# A Minibinder Against a Bacterial JAB Domain-Containing Protein

An arginine projected from a helix of the target, a bacterial JAB domain-containing protein, into a cluster of acidic and aromatic side chains on a 63-residue minibinder.

Target sequence: MYVAIECVSESKEYIVCVSKAVLGTWRSLKQEKKQSPEAFGVLIGGQNQNASQFWIEDCTQPLARDVSTRTSFLMQDPRHQRSVDRHFKESKGTSGYLGTWHSHPEQIPSPSHVDLKDWHSCCARNSDRNLIFVIVGISYFCIYHRAGTEFKRIYKDLL

Starting binder: MVEKILSKGFTLLDVEEEDGEIFYYFRSPDGNMYYLSVDKDGKEELMMANPDPLEREPIPVDL

Co-folded model of the target and the binder:
């Protein structure tokens, strides 16, 4: 099974490709109202050896056993793991866990203090790989990557 | 393998069938989540589901 991937890039340091299916999911799940629960999931895809190129092939989305509020989420449904395992097996090891995405009810999103704390924890648990994080706003989505002790926005585009 | 997992105190949360494969979802007594896949040939793989769903080797059946 192949996935149509659309390449996007904010700077020459990174090339990020996002599949049309993932963009469609984000457009359908974006948080248009502050009182709505956050949408979220894991990012599935690959990266090159020096982590200068990423391709987001698929993503999961909120599932029945997940817990969420307007401002937080816990991805505890085992189907997130199943989705990653399936991609890893079907791709013969070239597609796997890339990081996470979640929604914000702002037009142009930026990470909260809670987001940054969670991202740092996620990177600490996964020190053997480079992770990316996506925040999906109402009009824009933003992609972040860790740079030293901070997170740098590597892409911002219209959703 | 379902009976053995249940004998260890796991709770069966759900069962699904997809493309001829069967998936059982469990919660362990200490609160961790798992899924068991059974393919068309009856091959079973037990996987722990974590908040960071990293690709993992199958867990041995004899828990």
């Amino acid at each position: 099974m192949y996935v149509a991937i659309e390449c996007v890039s904010e700077s020459k340091e990174y090339i990020v490709c996002v599949s049309k299916a993932v963009l469609g999911t984000w457009r359908s799940l974006k948080q248009e109202k502050k009182q709505s629960p956050e949408a979220f999931g894991v990012l599935i895809g690959g990266q090159n050896q020096n982590a200068s190129q990423f391709w987001i092939e698929d993503c999961t989305q909120p599932l029945a056993r997940d817990v969420s509020t307007r401002t937080s989420f816990l991805m505890q449904d085992p189907r997130h793991q199943r989705s990653v395992d399936r991609h890893f097996k079907e791709s013969k090891g070239t597609s796997g866990y890339l990081g996470t995405w979640h929604s914000h009810p702002e037009q142009i999103p930026s990470p909260s203090h809670v987001d940054l704390k969670d991202w740092h924890s996620c990177c600490a648990r996964n020190s053997d790989r480079n992770l990316i994080f996506v925040i999906v706003g109402i009009s824009y989505f933003c992609i972040y990557h860790r740079a030293g002790t901070e997170f740098k926005r590597i892409y911002k585009d219209l959703l | 393998m379902v009976e053995k997992i249940l004998s260890k105190g796991f709770t069966l949360l759900d069962v699904e069938e997809e493309d001829g494969e069967i998936f059982y979802y469990f919660r362990s007594p200490d609160g961790n989540m798992y899924y068991l896949s059974v393919d068309k040939d009856g091959k079973e793989e037990l996987m722990m589901a974590n908040p960071d769903p990293l690709e993992r080797e199958p867990i041995p059946v004899d828990l």

That residue, Arg82, paired with the binder's Glu16 and Glu18 and lay against its Phe23, Tyr25 and Tyr35. Beyond the binder's strands, a loop carried Leu54 to the target's Tyr97. All structures and binding effects described here were computed from models, not measured. Each round altered the parent sequence, meaning the best design up to that point.

## Round 1: Tyr25Val

The predicted affinity of the Tyr25Val variant came out far behind that of the parent sequence. The binder's tyrosine had rested against the target's Pro78, Arg79 and Arg82 and hydrogen-bonded to Arg82. With valine, no reliable binding position emerged, probably because it offered neither the ring's broad surface nor its hydroxyl.

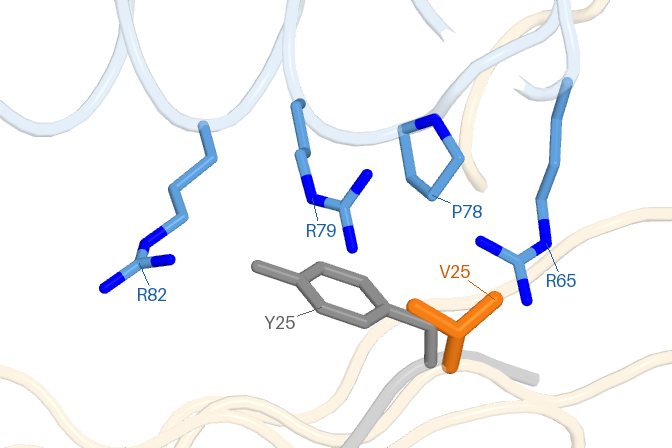
Tyr25Val beside the target's Pro78, Arg79 and Arg82, with the old side chain gray, the new one orange and target residues blue. Only one of the repeated predictions is pictured each time, with dashes for its possible hydrogen bonds; the text counts only contacts that most of the models share.

## Round 2: Glu16Tyr, Ala49Val, Leu54Phe

When Glu16Tyr, Ala49Val and Leu54Phe were applied, binding was expected to weaken greatly. The placement of the binder became uncertain. Tyrosine could not replace Glu16's salt bridges to the target's Arg79 and Arg82, while valine added bulk where alanine had met Pro78 and Gln81. Either change, or the ring at 54, could have been responsible.

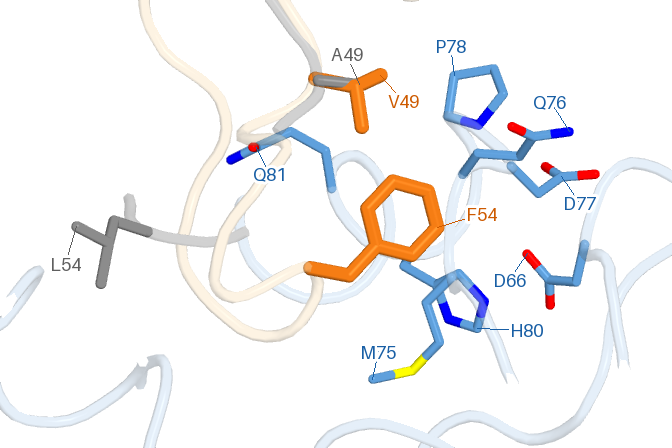
Leu54Phe and Ala49Val, laid onto the earlier pose, near the target's Met75, Pro78, His80 and Gln81.

## Round 3: Tyr35Trp, Asp52Glu, Leu54Lys

Tyr35Trp, Asp52Glu and Leu54Lys together weakened predicted binding severely. Tryptophan on the binder's third strand still touched the target's Arg82 but lost tyrosine's hydrogen bond to Asp85. In the loop, Glu52 kept the salt bridge to Arg125, and Lys54 formed one with Asp118. New ion pairs evidently did not guarantee a better interface.

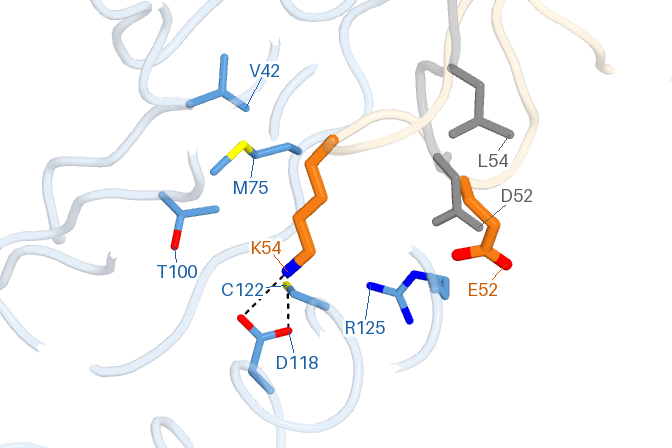
Leu54Lys and Asp52Glu near the target's Met75, Asp118 and Arg125, with the old binder laid onto the new pose.

## Round 4: Leu13Trp, Asp52Tyr, Glu55Met

With Leu13Trp, Asp52Tyr and Glu55Met, modelled binding got worse. The binder's Trp13 added contact with the target's Pro78, and Met55 settled against Gln81, Val84 and Tyr97. Tyr52, however, traded the salt bridge with Arg125 for contact with Cys122. The extra nonpolar surface apparently did not repay the loss of two carboxylates facing a basic site.

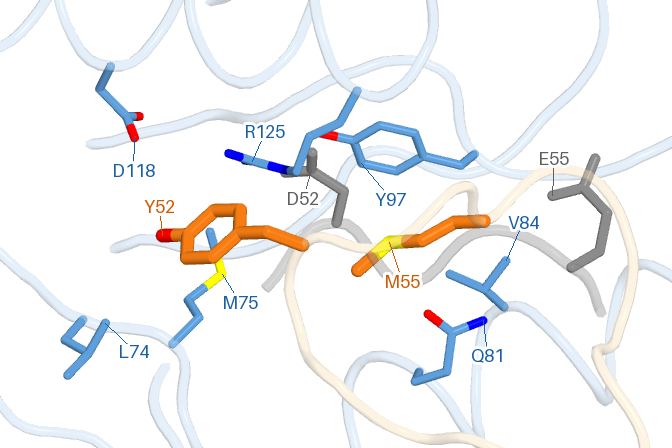
Glu55Met and Asp52Tyr near the target's Gln81, Val84, Tyr97 and Arg125.

## Round 5: Phe23Tyr, Leu54Ile, Arg56Phe

Swapping in Phe23Tyr, Leu54Ile and Arg56Phe gave a stronger predicted binder. The binder's Ile54 extended leucine's contact with the target's Tyr97 to Val42, His80 and Gln81. Arg56 had found no lasting partner, whereas Phe56 lay against Phe88, Ser95, Gly96, Tyr97 and Arg129. Tyr23 simply stayed against Arg82.

The loop changes were the likelier source of the gain, since they covered nonpolar surface and removed a positive charge from a basic neighborhood, though neither was tested alone. This variant became the parent sequence.

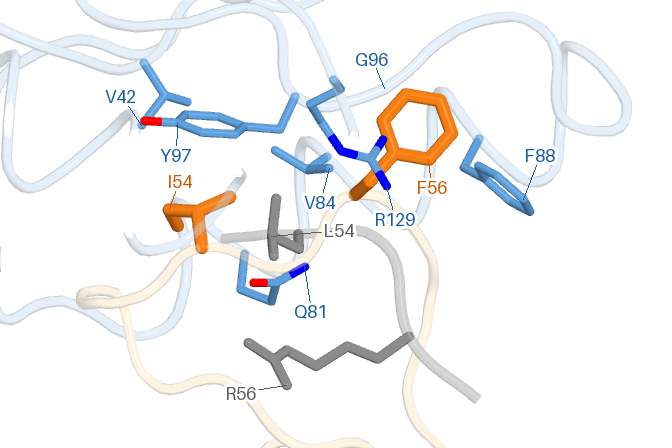
Leu54Ile and Arg56Phe among the target's Val42, Gln81, Phe88, Tyr97 and Arg129.

## Round 6: Met33Phe, Ile54Phe, Glu57Leu

The Met33Phe, Ile54Phe and Glu57Leu variant fell far behind the parent sequence in predicted affinity. The binder's Phe33 engaged the target's Gln76 and Pro78 more fully, and Leu57 stayed against Phe88. Phe54 kept isoleucine's partners and added Met75, but Pro51 lost Met75 and Asp52 lost its salt bridge to Arg125. The larger ring may have displaced its loop neighbors.

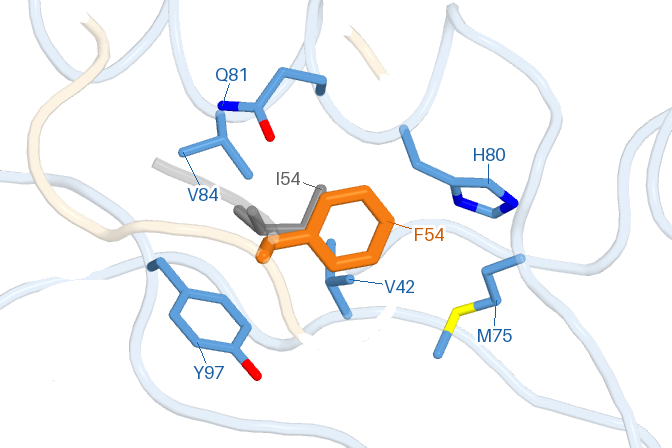
Ile54Phe among the target's Val42, Met75, His80, Gln81 and Tyr97.

## Round 7: Glu18Lys, Ile54His, Phe56Met

Once Glu18Lys, Ile54His and Phe56Met were introduced, the modelled association weakened. The binder's Lys18 put a positive charge beside the target's Arg82, where there had been a salt bridge. His54 only grazed Gln81, and Met56 no longer reached Tyr97. Both charge repulsion and lost packing plausibly contributed.

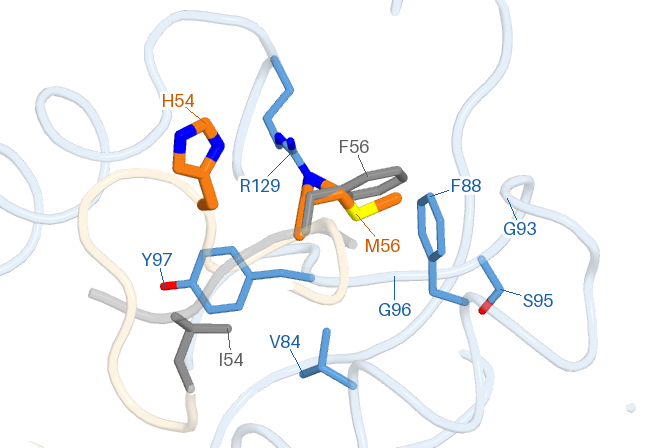
Phe56Met and Ile54His near the target's Val84, Phe88, Tyr97 and Arg129.

## Round 8: Tyr25Gln, Pro51Ile, Glu55His

Tyr25Gln, Pro51Ile and Glu55His sharply reduced predicted binding, and the complex could not be modelled with confidence. Glutamine could form hydrogen bonds but, like valine, had no ring to lay against the target's Pro78, Arg79 and Arg82. The binder also gave up the proline that had met Met75 and Gln76, so position 25 was not the only suspect.

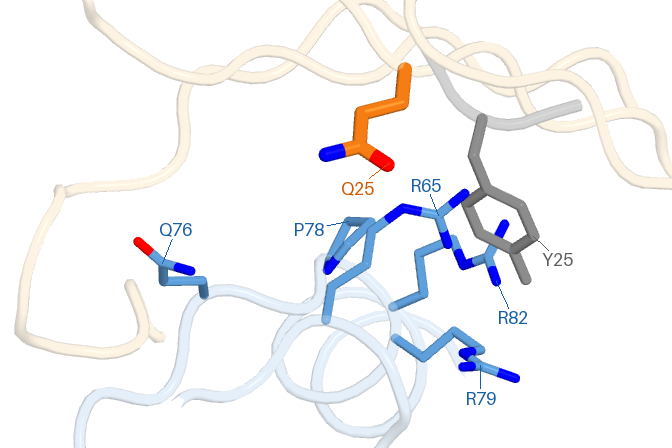
Tyr25Gln beside the target's Pro78, Arg79 and Arg82.

## Round 9: Tyr23Arg, Glu55Ile, Phe56His

As for Tyr23Arg, Glu55Ile and Phe56His, computed binding got much worse. No dependable arrangement was found, leaving only the old contacts as a guide. The binder's Arg23 would have brought positive charge toward the target's Arg82, and His56 offered a smaller, more polar ring to Phe88 and Tyr97.

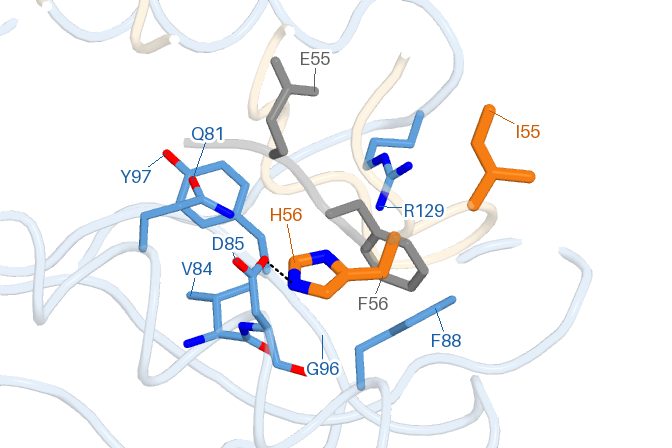
Phe56His and Glu55Ile near the target's Gln81, Phe88, Tyr97 and Arg129.

## Round 10: Tyr23Phe, Met48Phe, Glu57Arg

With Tyr23Phe, Met48Phe and Glu57Arg swapped in, the design ended up a stronger predicted binder. The binder's restored Phe23 remained against the target's Arg82, Phe48 only brushed Gln81, and Arg57 lay against Phe88 as glutamate had. Nearby, Pro51 gained His80 and Pro53 gained Cys122, although Asp52 left Arg125 and approached the like-charged Asp118. These mixed shifts did not clearly explain the gain. All three changes were carried forward.

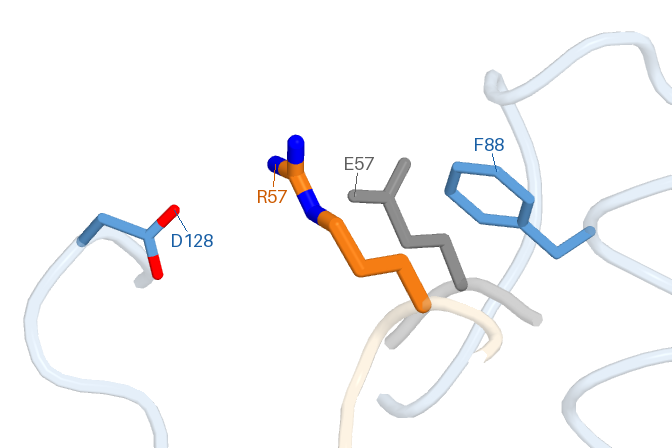
Glu57Arg near the target's Phe88 and Asp128.

## Round 11: Phe23Asp, Tyr25Leu, Asn50Tyr

Set against the parent sequence, the Phe23Asp, Tyr25Leu and Asn50Tyr variant came out far behind in predicted affinity. Its position on the target was unresolved. Two binder rings had been removed from the target's Arg82, and neither a carboxylate nor an aliphatic chain appeared to stand in for them, though the bulkier residue at 50 may also have interfered.

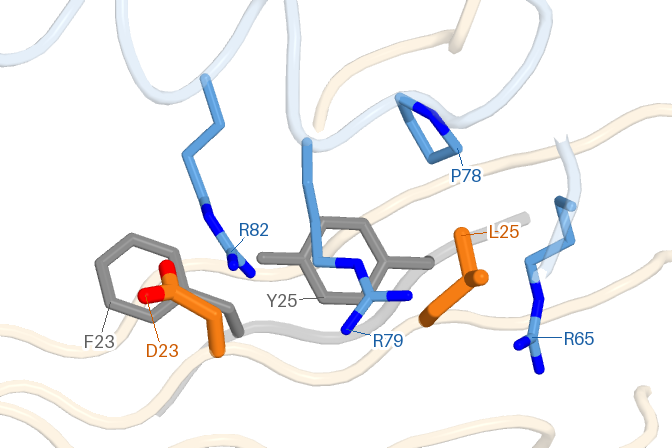
Tyr25Leu and Phe23Asp near the target's Pro78, Arg79 and Arg82.

## Round 12: Ala49Ser

When Ala49Ser was applied, binding was expected to weaken. The binder's serine touched the same target residues, Pro78 and Gln81, so contacts alone did not explain the decline. A hydroxyl may have been costly to bury there without a hydrogen-bonding partner.

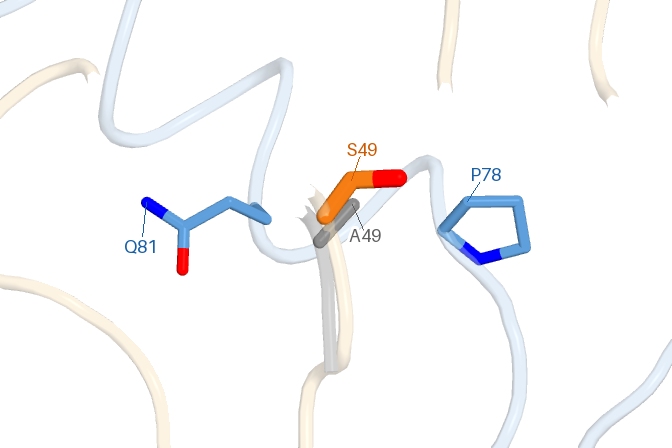
Ala49Ser beside the target's Pro78 and Gln81.

## Round 13: Phe48Tyr, Pro51Leu, Pro58Asn

Phe48Tyr, Pro51Leu and Pro58Asn greatly weakened modelled binding. The binder's Tyr48 remained peripheral, while Leu51 lost the target's Gln76. Asn58 hydrogen-bonded to Asp85 but gave up Phe88 and Lys89. Removing two prolines may also have loosened the loop.

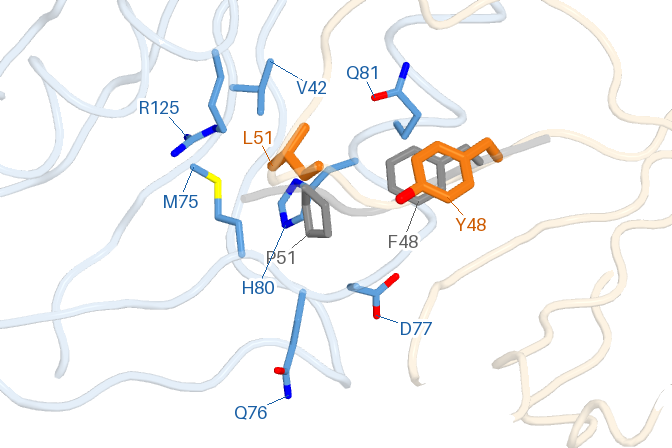
Pro51Leu and Phe48Tyr near the target's Met75, Gln76, His80 and Gln81.

## Round 14: Glu55Asn

When it came to Glu55Asn, predicted binding got better. The binder kept its backbone hydrogen bond to the target's Gln81, while a hydrogen bond to Arg125 replaced the salt bridge. A short, neutral amide may have fitted this spot at a lower cost in desolvation and flexibility. The change entered the parent sequence.

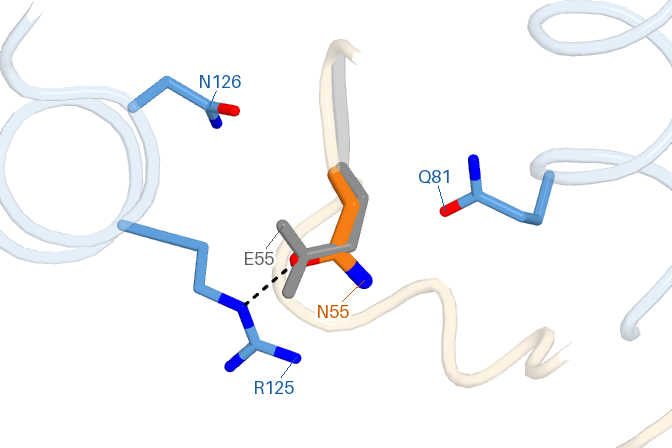
Glu55Asn near the target's Gln81, Arg125 and Asn126.

## Round 15: Glu18Gln, Phe48Tyr, Pro53Arg

Substituting Glu18Gln, Phe48Tyr and Pro53Arg left a much weaker predicted binder. The binder's Gln18 retained only a hydrogen bond to the target's Arg82 in place of salt bridges to Arg82 and Arg86. Arg53 lost Cys122 and lay against Arg125, while Tyr48 stayed marginal. Making the binder more positive probably suited this site poorly.

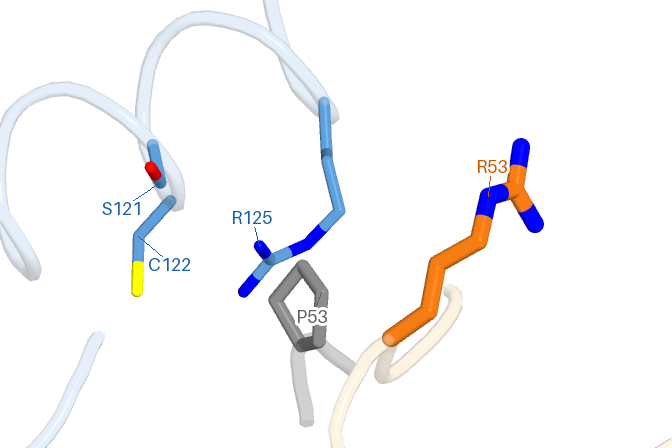
Pro53Arg near the target's Ser121, Cys122 and Arg125.

## Round 16: Leu13Phe, Tyr34Arg, Phe48Ile

The predicted affinity of the Leu13Phe, Tyr34Arg and Phe48Ile variant came out far behind. The binder's Phe13 kept the target's Arg65 and added Pro78, while positions 34 and 48 made little contact before or after. Elsewhere, Ala49 lost Gln81, Pro53 lost Cys122, and Arg57 lost a salt bridge to Asp128. The changes may have disturbed the strands supporting the loop.

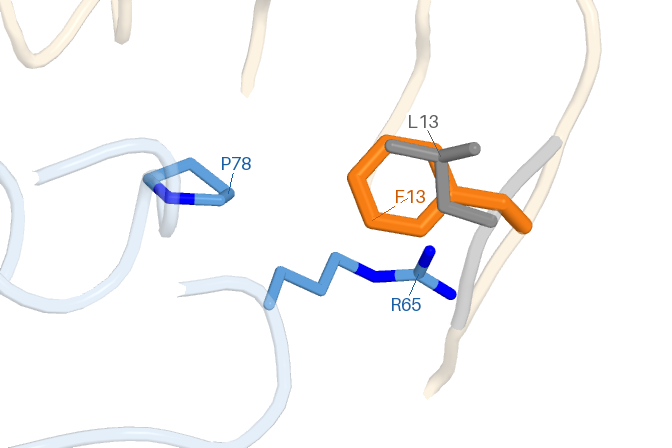
Leu13Phe beside the target's Arg65 and Pro78.

## Round 17: Asn50Pro

With Asn50Pro applied, binding was expected to weaken greatly. Proline lay closer against the target's Gln81, and the binder's Asp52 gained a backbone hydrogen bond to Met75. Yet Pro51 lost Met75 and His80, and Arg57 lost Asp128. The constrained backbone apparently redirected the loop.

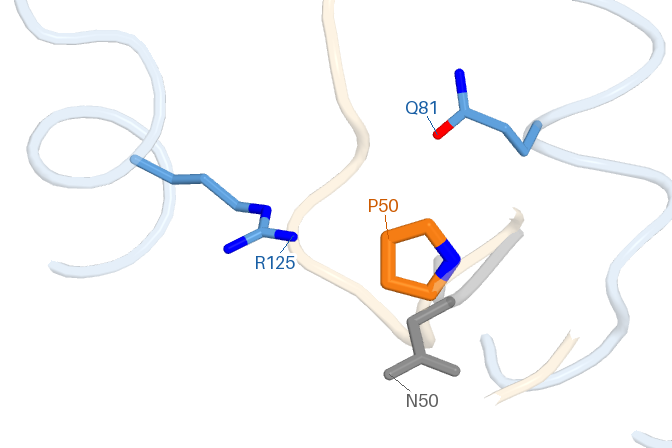
Asn50Pro near the target's Gln81 and Arg125.

## What the target asked of a binder

The best design came from round 14 and was predicted to bind far better than the start, with a confidently modelled interface. It carried Met48Phe, Leu54Ile, Glu55Asn, Arg56Phe and Glu57Arg.

Final binder: MVEKILSKGFTLLDVEEEDGEIFYYFRSPDGNMYYLSVDKDGKEELMFANPDPINFRPIPVDL

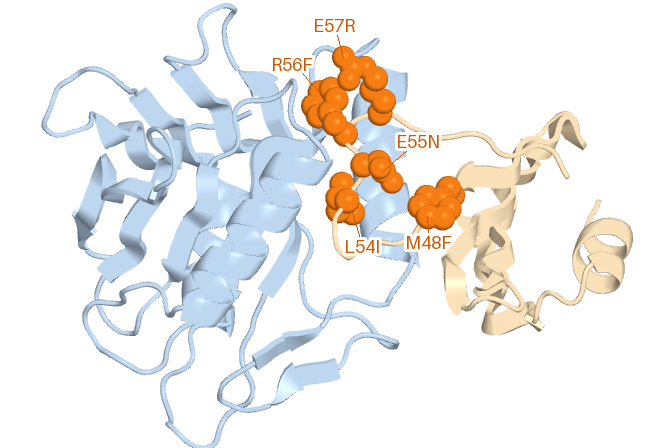
The final complex, with the target pale blue, the binder pale orange and side chains that differ from the start as orange spheres.

On the binder's strands, the predictions favored rings at 23, 25 and 35 around the target's Arg82, with Tyr25 best supported as an individual requirement. Carboxylates at 14, 16, 18 and 45 complemented the target's Arg65, Arg79, Arg82, Arg86 and Lys89.

In the binder's loop, they favored alanine at 49, a branched aliphatic residue at 54 against the target's Val42 and Tyr97, a short amide at 55 beside Arg125, and phenylalanine at 56 against Phe88 and Tyr97. The prolines at 51, 53 and 58 also carried contacts, though these and positions 54 and 56 were only ever changed alongside others.

The clearest things to avoid were valine at 25, serine at 49 and proline at 50. Combined changes also argued against positive charge near the target's Arg82 and against added bulk that gained local contact while unsettling the loop.